A tyrosine set among leucines, a proline and a pair of alanines marked the binding site on the target, a putative ovule protein from asterids (the sequence may cover only one domain). Its ring offered a surface for packing and its hydroxyl a partner for hydrogen bonds, while acidic residues bordered this largely helical patch.

Target sequence: MDMHIHLSYCTPSGFRLLAANYLETREHKLFKQIEELIETAMVTPAEVAEQLLKEDEVDVSLNGLISFLHVKIKEKEEAKSKKVEATELETNQKKGSDEKGIEENLEEKKITK

The starting design was an 87-residue minibinder: NEIIKELAAAPFATIKKLIKEAKAAAKNGGKPEDVIKEVQEILEKYYKTLKKLLKENADDEENKEILEILLATFPATEKLLKKIAKN

Here is the predicted structure of the unmutated complex.
């Protein structure tokens, strides 16, 4: 059971612990930016540690982590868009039947989201 | 809590330096296996220590979280060692 039994995403405080441990750095101007990205990126402590291990220099390691977090966030946005696009294709109808439900349709569909 | 952070911090800084040494050995056609084995021994010792501390600190939520985060990073270190060994 060395893989852990529950899903755990890295937190901002977890990141600070890893930076102190792997980079011997407790304060850095990039920390605030990384903490904000980590709340959105949904990455594990292992993934963060892997990024911090790649480079020796603090600035390089932290910028590499920022790039990694942006990639993860973008991948989630692309996966969400692709899922929405596939759903529209499945309905494959009525996209051209706009002659009737003009006004009320727009308001109703915004609300039921 | 400060004490737990200090106890846990040293091993990963040492491991990072040894990984740098292993990468240099692999690049120059040396024997990264000896350094990798040293890292694995350090990891195993600290894994046992962290698990013992986790058991001793089960009622302290802050210390428990710190120890769990540190334990969760072991797979990443092992993955990196495997990459260096395959070079």
């Amino acid at each position: 059971m060395d893989m852990h039994i529950h899903l755990s995403y890295c937190t901002p405080s977890g990141f600070r612990l890893l930076a102190a441990n792997y980079l011997e750095t407790r304060e850095h101007k990039l920390f605030k930016q990384i903490e904000e990205l980590i709340e959105t990126a949904m990455v594990t402590p292992a993934e963060v540690a892997e990024q911090l291990l790649k480079e020796d220099e603090v600035d390089v390691s932290l910028n590499g982590l920022i790039s990694f977090l942006h990639v993860k966030i973008k991948e989630k946005e692309e996966a969400k868009s692709k899922k929405v696009e596939a759903t529209e294709l499945e309905t494959n109808q009525k996209k051209g039947s706009d002659e009737k439900g003009i006004e009320e349709n727009l308001e109703e569909k915004k609300i039921t989201k | 809590n400060e004490i737990i952070k200090e106890l846990a911090a040293a091993p990963f800084a040492t491991i990072k330096k040894l990984i740098k040494e292993a990468k240099a050995a692999a690049k120059n056609g040396g024997k990264p296996e000896d350094v990798i084995k040293e890292v694995q021994e350090i990891l195993e010792k600290y894994y046992k220590t962290l698990k013992k501390l986790l058991k001793e600190n089960a009622d302290d939520e802050e210390n428990k979280e710190i120890l769990e985060i540190l334990l969760a990073t072991f797979p990443a270190t092992e993955k990196l060692l495997k990459k260096i060994a395959k070079n």

All structures and changes in binding described here were computed, and none was measured in the lab.

The binder met the target with helices 1 and 3. On helix 1, F12 lay against that tyrosine, target Y22, and its neighbour N21, while K16 hydrogen-bonded to the target's backbone and K20 paired with target D56. Helix 3 ran along the nonpolar patch, from I66 on target L17 to L80 on target L53. Along the way, binder T73 hydrogen-bonded to target Y22, and binder K79 formed a salt bridge with target E50. Each trial placed mutations in the best binder so far, called the parent.

In trial 1, A13G+E68D+L71I was predicted to leave a poorer binder than the parent. A13 on helix 1 had rested against target E24, whereas E68 and L71 on helix 3 had no steady partner. The variant could not be placed confidently on the target. Glycine and aspartate both tend to destabilize helices, a possible cause, although no mutation could be singled out.

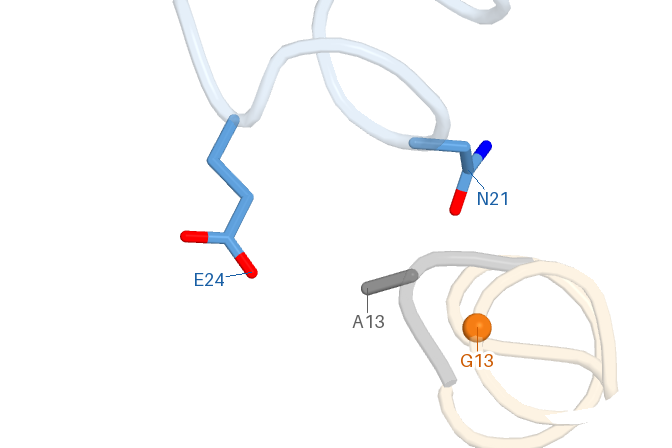
A13G beside target N21 and E24, with the old side chain gray, the new one orange and target residues blue. Each close-up shows one of several predicted models, with close polar atoms joined by dashes; the text follows the consensus of the predictions, so the two can differ.

The predicted bottom line on L71M+A76Q, in trial 2, was much poorer binding. Binder A76 had nestled against target A46, A49 and E50, and no reliable complex emerged after the change. Since L71 had no lasting target contact, the likelier explanation was that glutamine did not fit where a methyl group had.

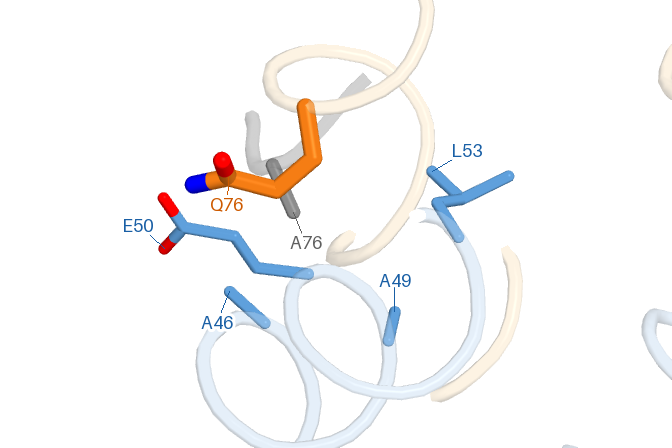
A76Q with target A46, A49, E50 and L53.

Carrying K16M in trial 3, the design was expected to bind about as well as the parent, which was retained. Lysine had hydrogen-bonded to the backbone of target Y22, L52 and E55; methionine lost those bonds but lay against Y22 and L53. The binder shifted, its K23 replacing K20 in the salt bridge to target D56, and its A76 leaving target A46. Gains and losses apparently cancelled.

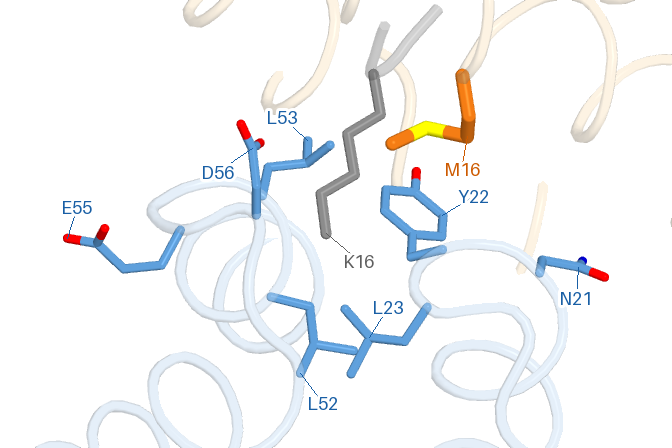
K16M among target residues including Y22, L52, L53, E55 and D56.

In trial 4, V39A+I69T was predicted to leave binding essentially unchanged, and it was not kept. Position 39 on helix 2 stayed out of the interface. Threonine at 69, branched like isoleucine but smaller and more polar, touched the same target residues, L17, L18 and P45. Elsewhere, binder T77 gained a hydrogen bond to target Y22, and binder K79 lost its packing against target E50.

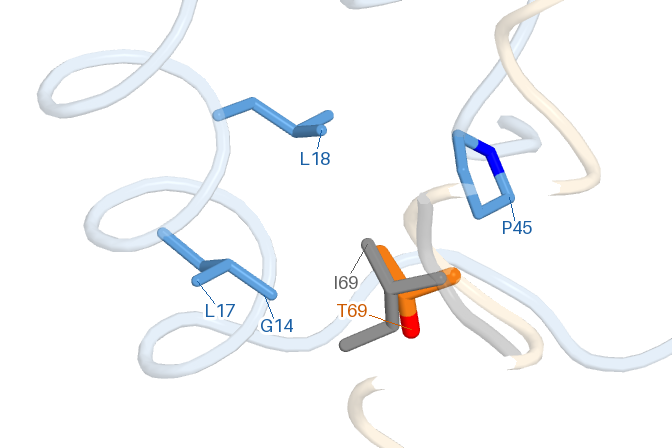
I69T with target G14, L17, L18 and P45.

For A13E+K16R+E68R in trial 5, the computed verdict was poorer binding. The parent's A13 had touched target E24, so a glutamate there may have been repelled, and arginine may have been unable to reproduce the backbone bonds of binder K16. Position 68 had held no steady contact. With no trustworthy structure for the variant, these possibilities could not be separated.

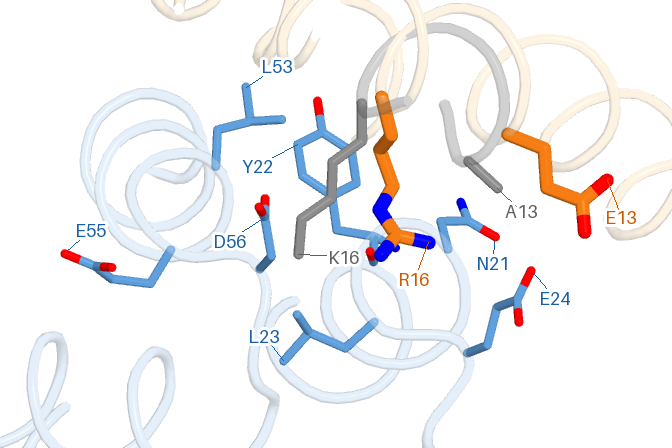
K16R and A13E near target Y22, E24, L53 and E55.

With K20E in trial 6, the design was modelled as a weaker binder than the parent. This helix 1 lysine had formed a salt bridge with target D56, and after the swap the binder's placement became uncertain. Reversing the charge plausibly turned attraction into repulsion, a harsher change than merely losing the bridge.

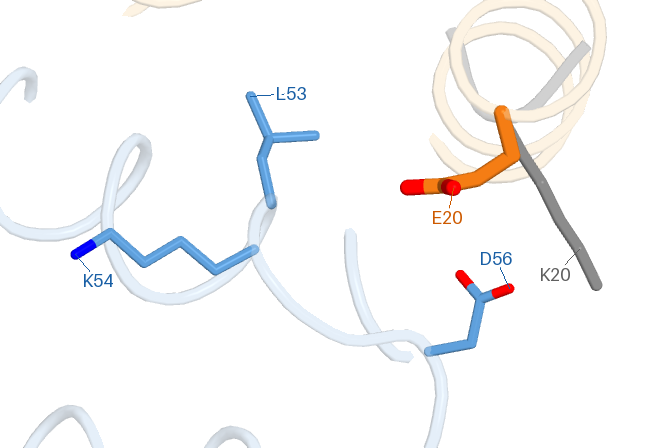
K20E beside target L53, K54 and D56.

Against the parent, A76L in trial 7 was predicted to make a far poorer binder. Alanine's close fit against target A46, A49 and E50 gave way to a complex that could not be modelled with confidence. Nonpolar leucine alone fared as badly as the earlier pair containing polar glutamine, suggesting that size was the problem. Where helices approach closely, a larger side chain can wedge them apart.

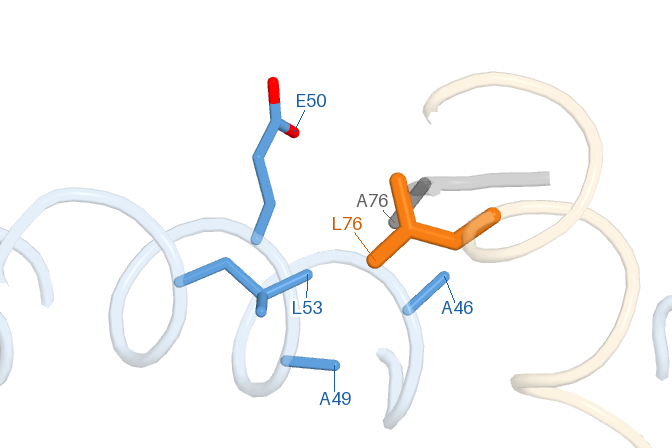
A76L with target A46, A49, E50 and L53.

Trial 8, A8S+F12V, came down to poorer predicted binding. On helix 1, A8 had only grazed target N21, while F12 had covered both N21 and Y22. The variant yielded no dependable arrangement. Valine may have been too short to replace the ring, and its branching near the backbone suits helices poorly, but the serine could also have contributed.

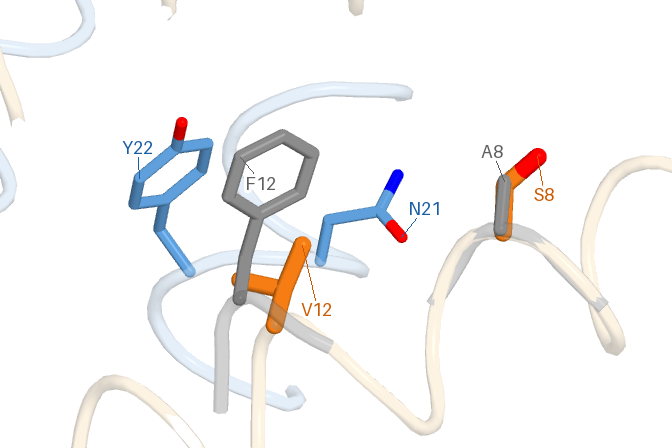
F12V and A8S beside target N21 and Y22.

Carrying K23A in trial 9, the binder was expected to be little different from the parent, so the lysine stayed. It had only brushed target L53 and K54 from helix 1, and alanine made no steady contact. Binder A76 also lost touch with target A46. In this parent, position 23 seemed to contribute little.

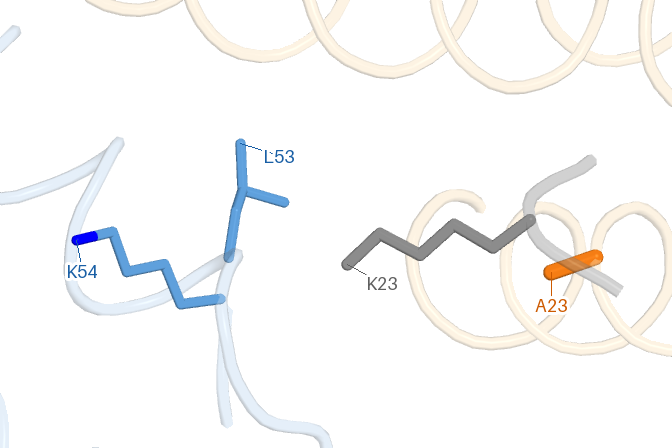
K23A near target L53 and K54.

In trial 10, A72G was predicted to give a better binder, which became the parent. Alanine on helix 3 had leaned against target P45. Glycine instead made a backbone-to-backbone hydrogen bond with target A46, and binder I69 gained contact with target G14. Removing the methyl group probably let the main chains draw closer, enough to outweigh glycine's usual cost in a helix.

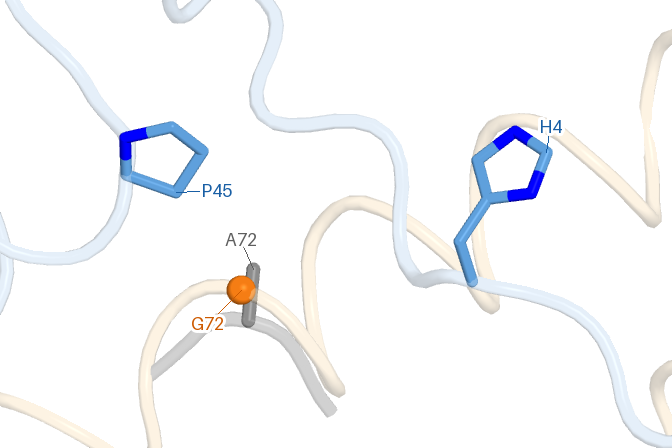
A72G with target H4 and P45.

The bottom line on K16M+T73A+E78K, in trial 11, was improved predicted binding, and all three were carried forward. M16 gave up lysine's backbone bonds but still touched target L53. A73 lost threonine's hydrogen bond to target Y22 and its contacts with L18 and A49, settling against Y22 and P45, while binder T77 took over the hydrogen bond. K78 had no steady partner. Binder K23 again replaced K20 opposite target D56, and binder A13 left target E24. Because K16M had been neutral earlier, the smaller residue at 73 was a tempting explanation, but it was not tested alone.

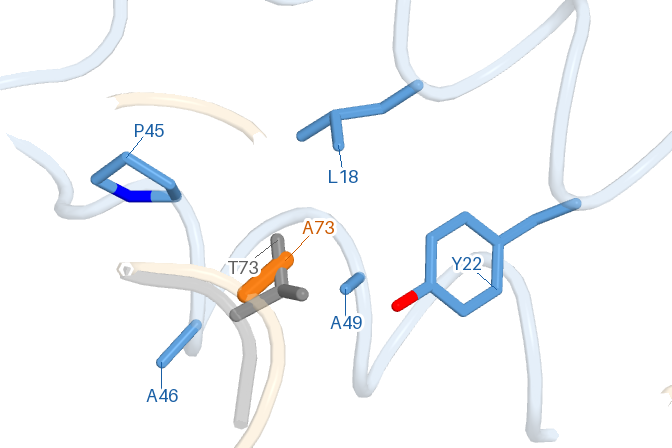
T73A among target L18, Y22, P45, A46 and A49.

With E65N in trial 12, the design was predicted to bind much like the parent and was set aside. Glutamate on helix 3 had skimmed target T11 and S13, and asparagine only skimmed target L7. Trading one marginal contact for another appeared to matter little.

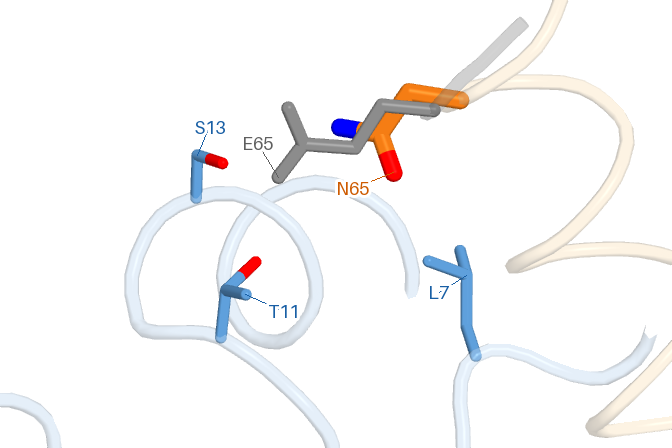
E65N near target L7, T11 and S13.

Against the parent, I69T+T77V in trial 13 was computed to make a better binder, and both mutations were kept. T69 held on to target G14, L18 and P45 while releasing C10 and L17. Valine at 77, shaped like threonine but lacking its hydroxyl, exchanged the hydrogen bond to target Y22 for nonpolar contact. Binder E65 also settled against target T11. I69T had been part of a neutral pair in trial 4, hinting at a role for valine, though the parent had since changed.

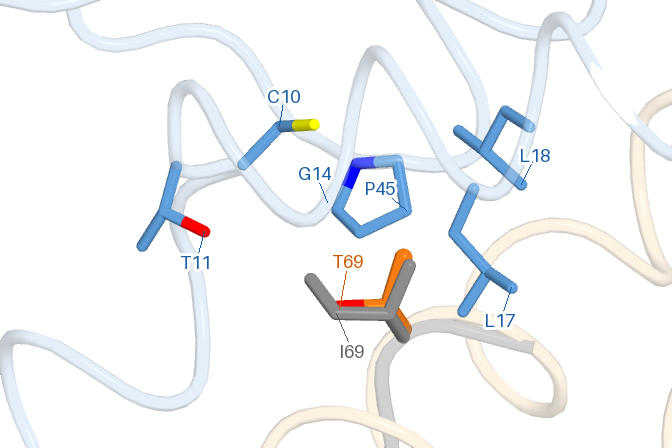
I69T with target C10, T11, G14, L17, L18 and P45.

For P75Y in trial 14, the modelled result was poorer binding. Proline on helix 3 had rested on target A46, whereas tyrosine found no steady partner. Binder A73 gained a backbone hydrogen bond to target Y22, but G72 lost its bond to target A46, and I66 and T69 lost target L17 and P45, respectively. Proline often bends a helix, and here that shape may have helped seat its neighbours.

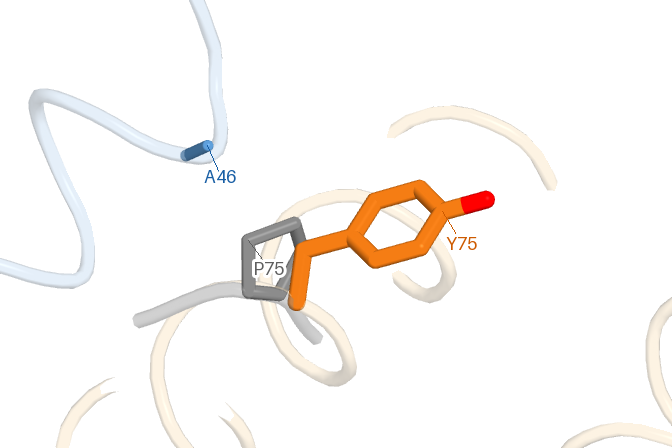
P75Y beside target A46.

Carrying K5Y+E65L+L70Y in trial 15, the design was expected to be a much weaker binder than the parent. Y5 on helix 1 reached target L17 and hydrogen-bonded to R26, where lysine had made no steady contact. Y70 kept leucine's contact with target L17 and added N21. However, L65 lost the hydrogen bonds that E65 by then made to target T11 and S13, the binder shifted, and its T69 left target P45. The new aromatic contacts may have come at the expense of the overall fit.

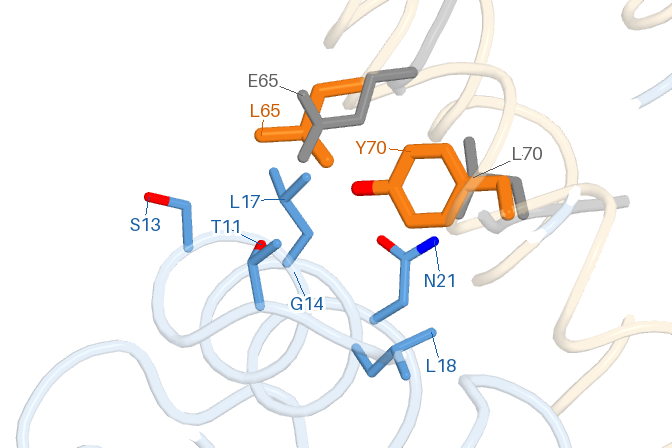
L70Y and E65L near target T11, S13, L17 and N21.

In trial 16, T69I+A73T was predicted to leave a poorer binder than the parent. Restoring these starting residues added target L17 to the contacts at 69, and target L18, Y22 and A49 to those at 73, including the old hydrogen bond to Y22. Binder M16 and K20 also gained packing. The contacts did not explain the decline, a reminder that touching more of the target need not mean fitting it better.

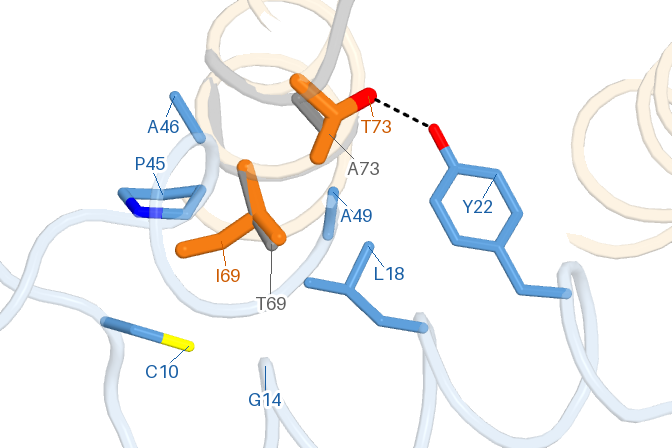
T69I and A73T among target G14, L18, Y22, P45 and A49.

The computed verdict on T69E+A73E, in trial 17, was far poorer binding. The parent's T69 had faced target G14, L18 and P45, and its A73 had also touched P45. No confident complex was obtained with the glutamates. Burying long, negatively charged side chains against this nonpolar surface would strip away their water without supplying a countercharge, a likely reason for the loss.

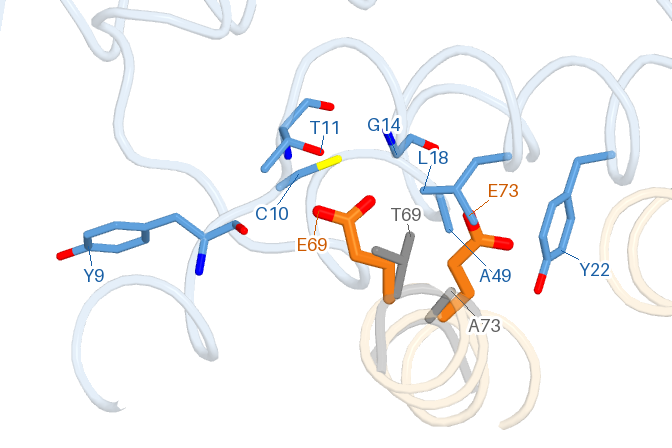
T69E and A73E laid onto the parent's pose, near target G14, L18, Y22 and A49.

With F12L in trial 18, the design was predicted to be a stronger binder than the parent and replaced it. Leucine touched target N21 and Y22 just as phenylalanine had, and binder M16 gained contact with Y22. Leucine may have left more room for its neighbour while keeping a reach that valine lacked in trial 8.

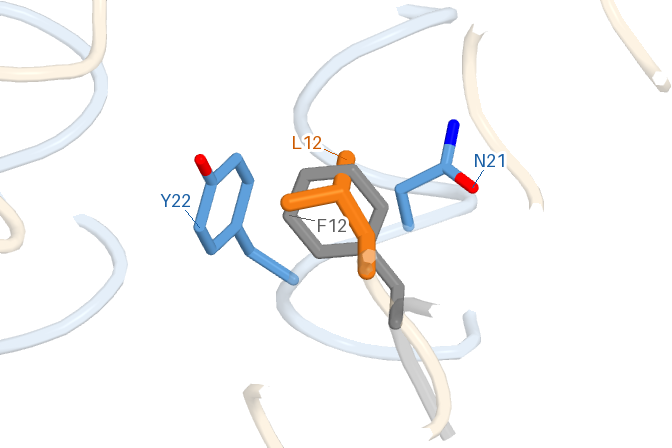
F12L beside target N21 and Y22.

The best design overall carried F12L+K16M+I69T+A72G+T73A+T77V+E78K. It had a confidently modelled interface and was predicted to bind far better than the starting design.

Final sequence: NEIIKELAAAPLATIMKLIKEAKAAAKNGGKPEDVIKEVQEILEKYYKTLKKLLKENADDEENKEILETLLGAFPAVKKLLKKIAKN

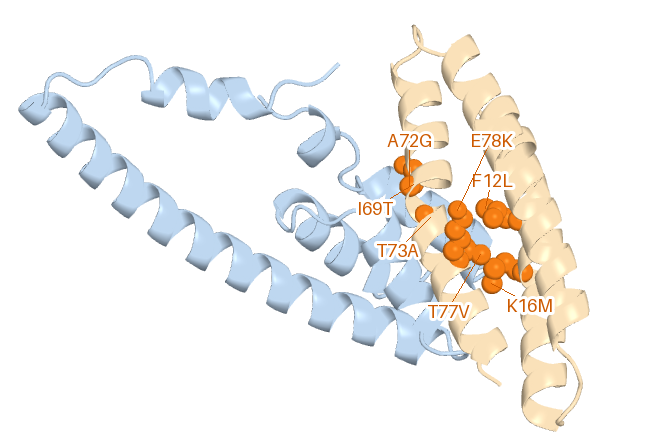
The final complex, with the target pale blue, the binder pale orange and side chains that differ from the start as orange spheres.

Taken together, the predictions favored a binder whose helix 3 lay close to target P45, A46 and A49, with glycine at 72, alanine at 76 and proline retained at 75. Threonine at 69 and alanine at 73 were preferred as a pair. Around target Y22, they favored medium-sized nonpolar side chains: leucine at binder position 12, supported by a single mutation, and methionine at 16 and valine at 77, which gained only in combinations. Binder I66 and L70 covered target L17, and L80 covered target L53. Polar contacts lined the rim, where binder E65 met target T11 and S13, K79 met target E50, and K23 met target D56. The predictions argued against bulk at 76, tyrosine at 75, glutamates together at 69 and 73, and negative charge at 20, and suggested caution with large aromatics that added contacts while shifting the binder out of place.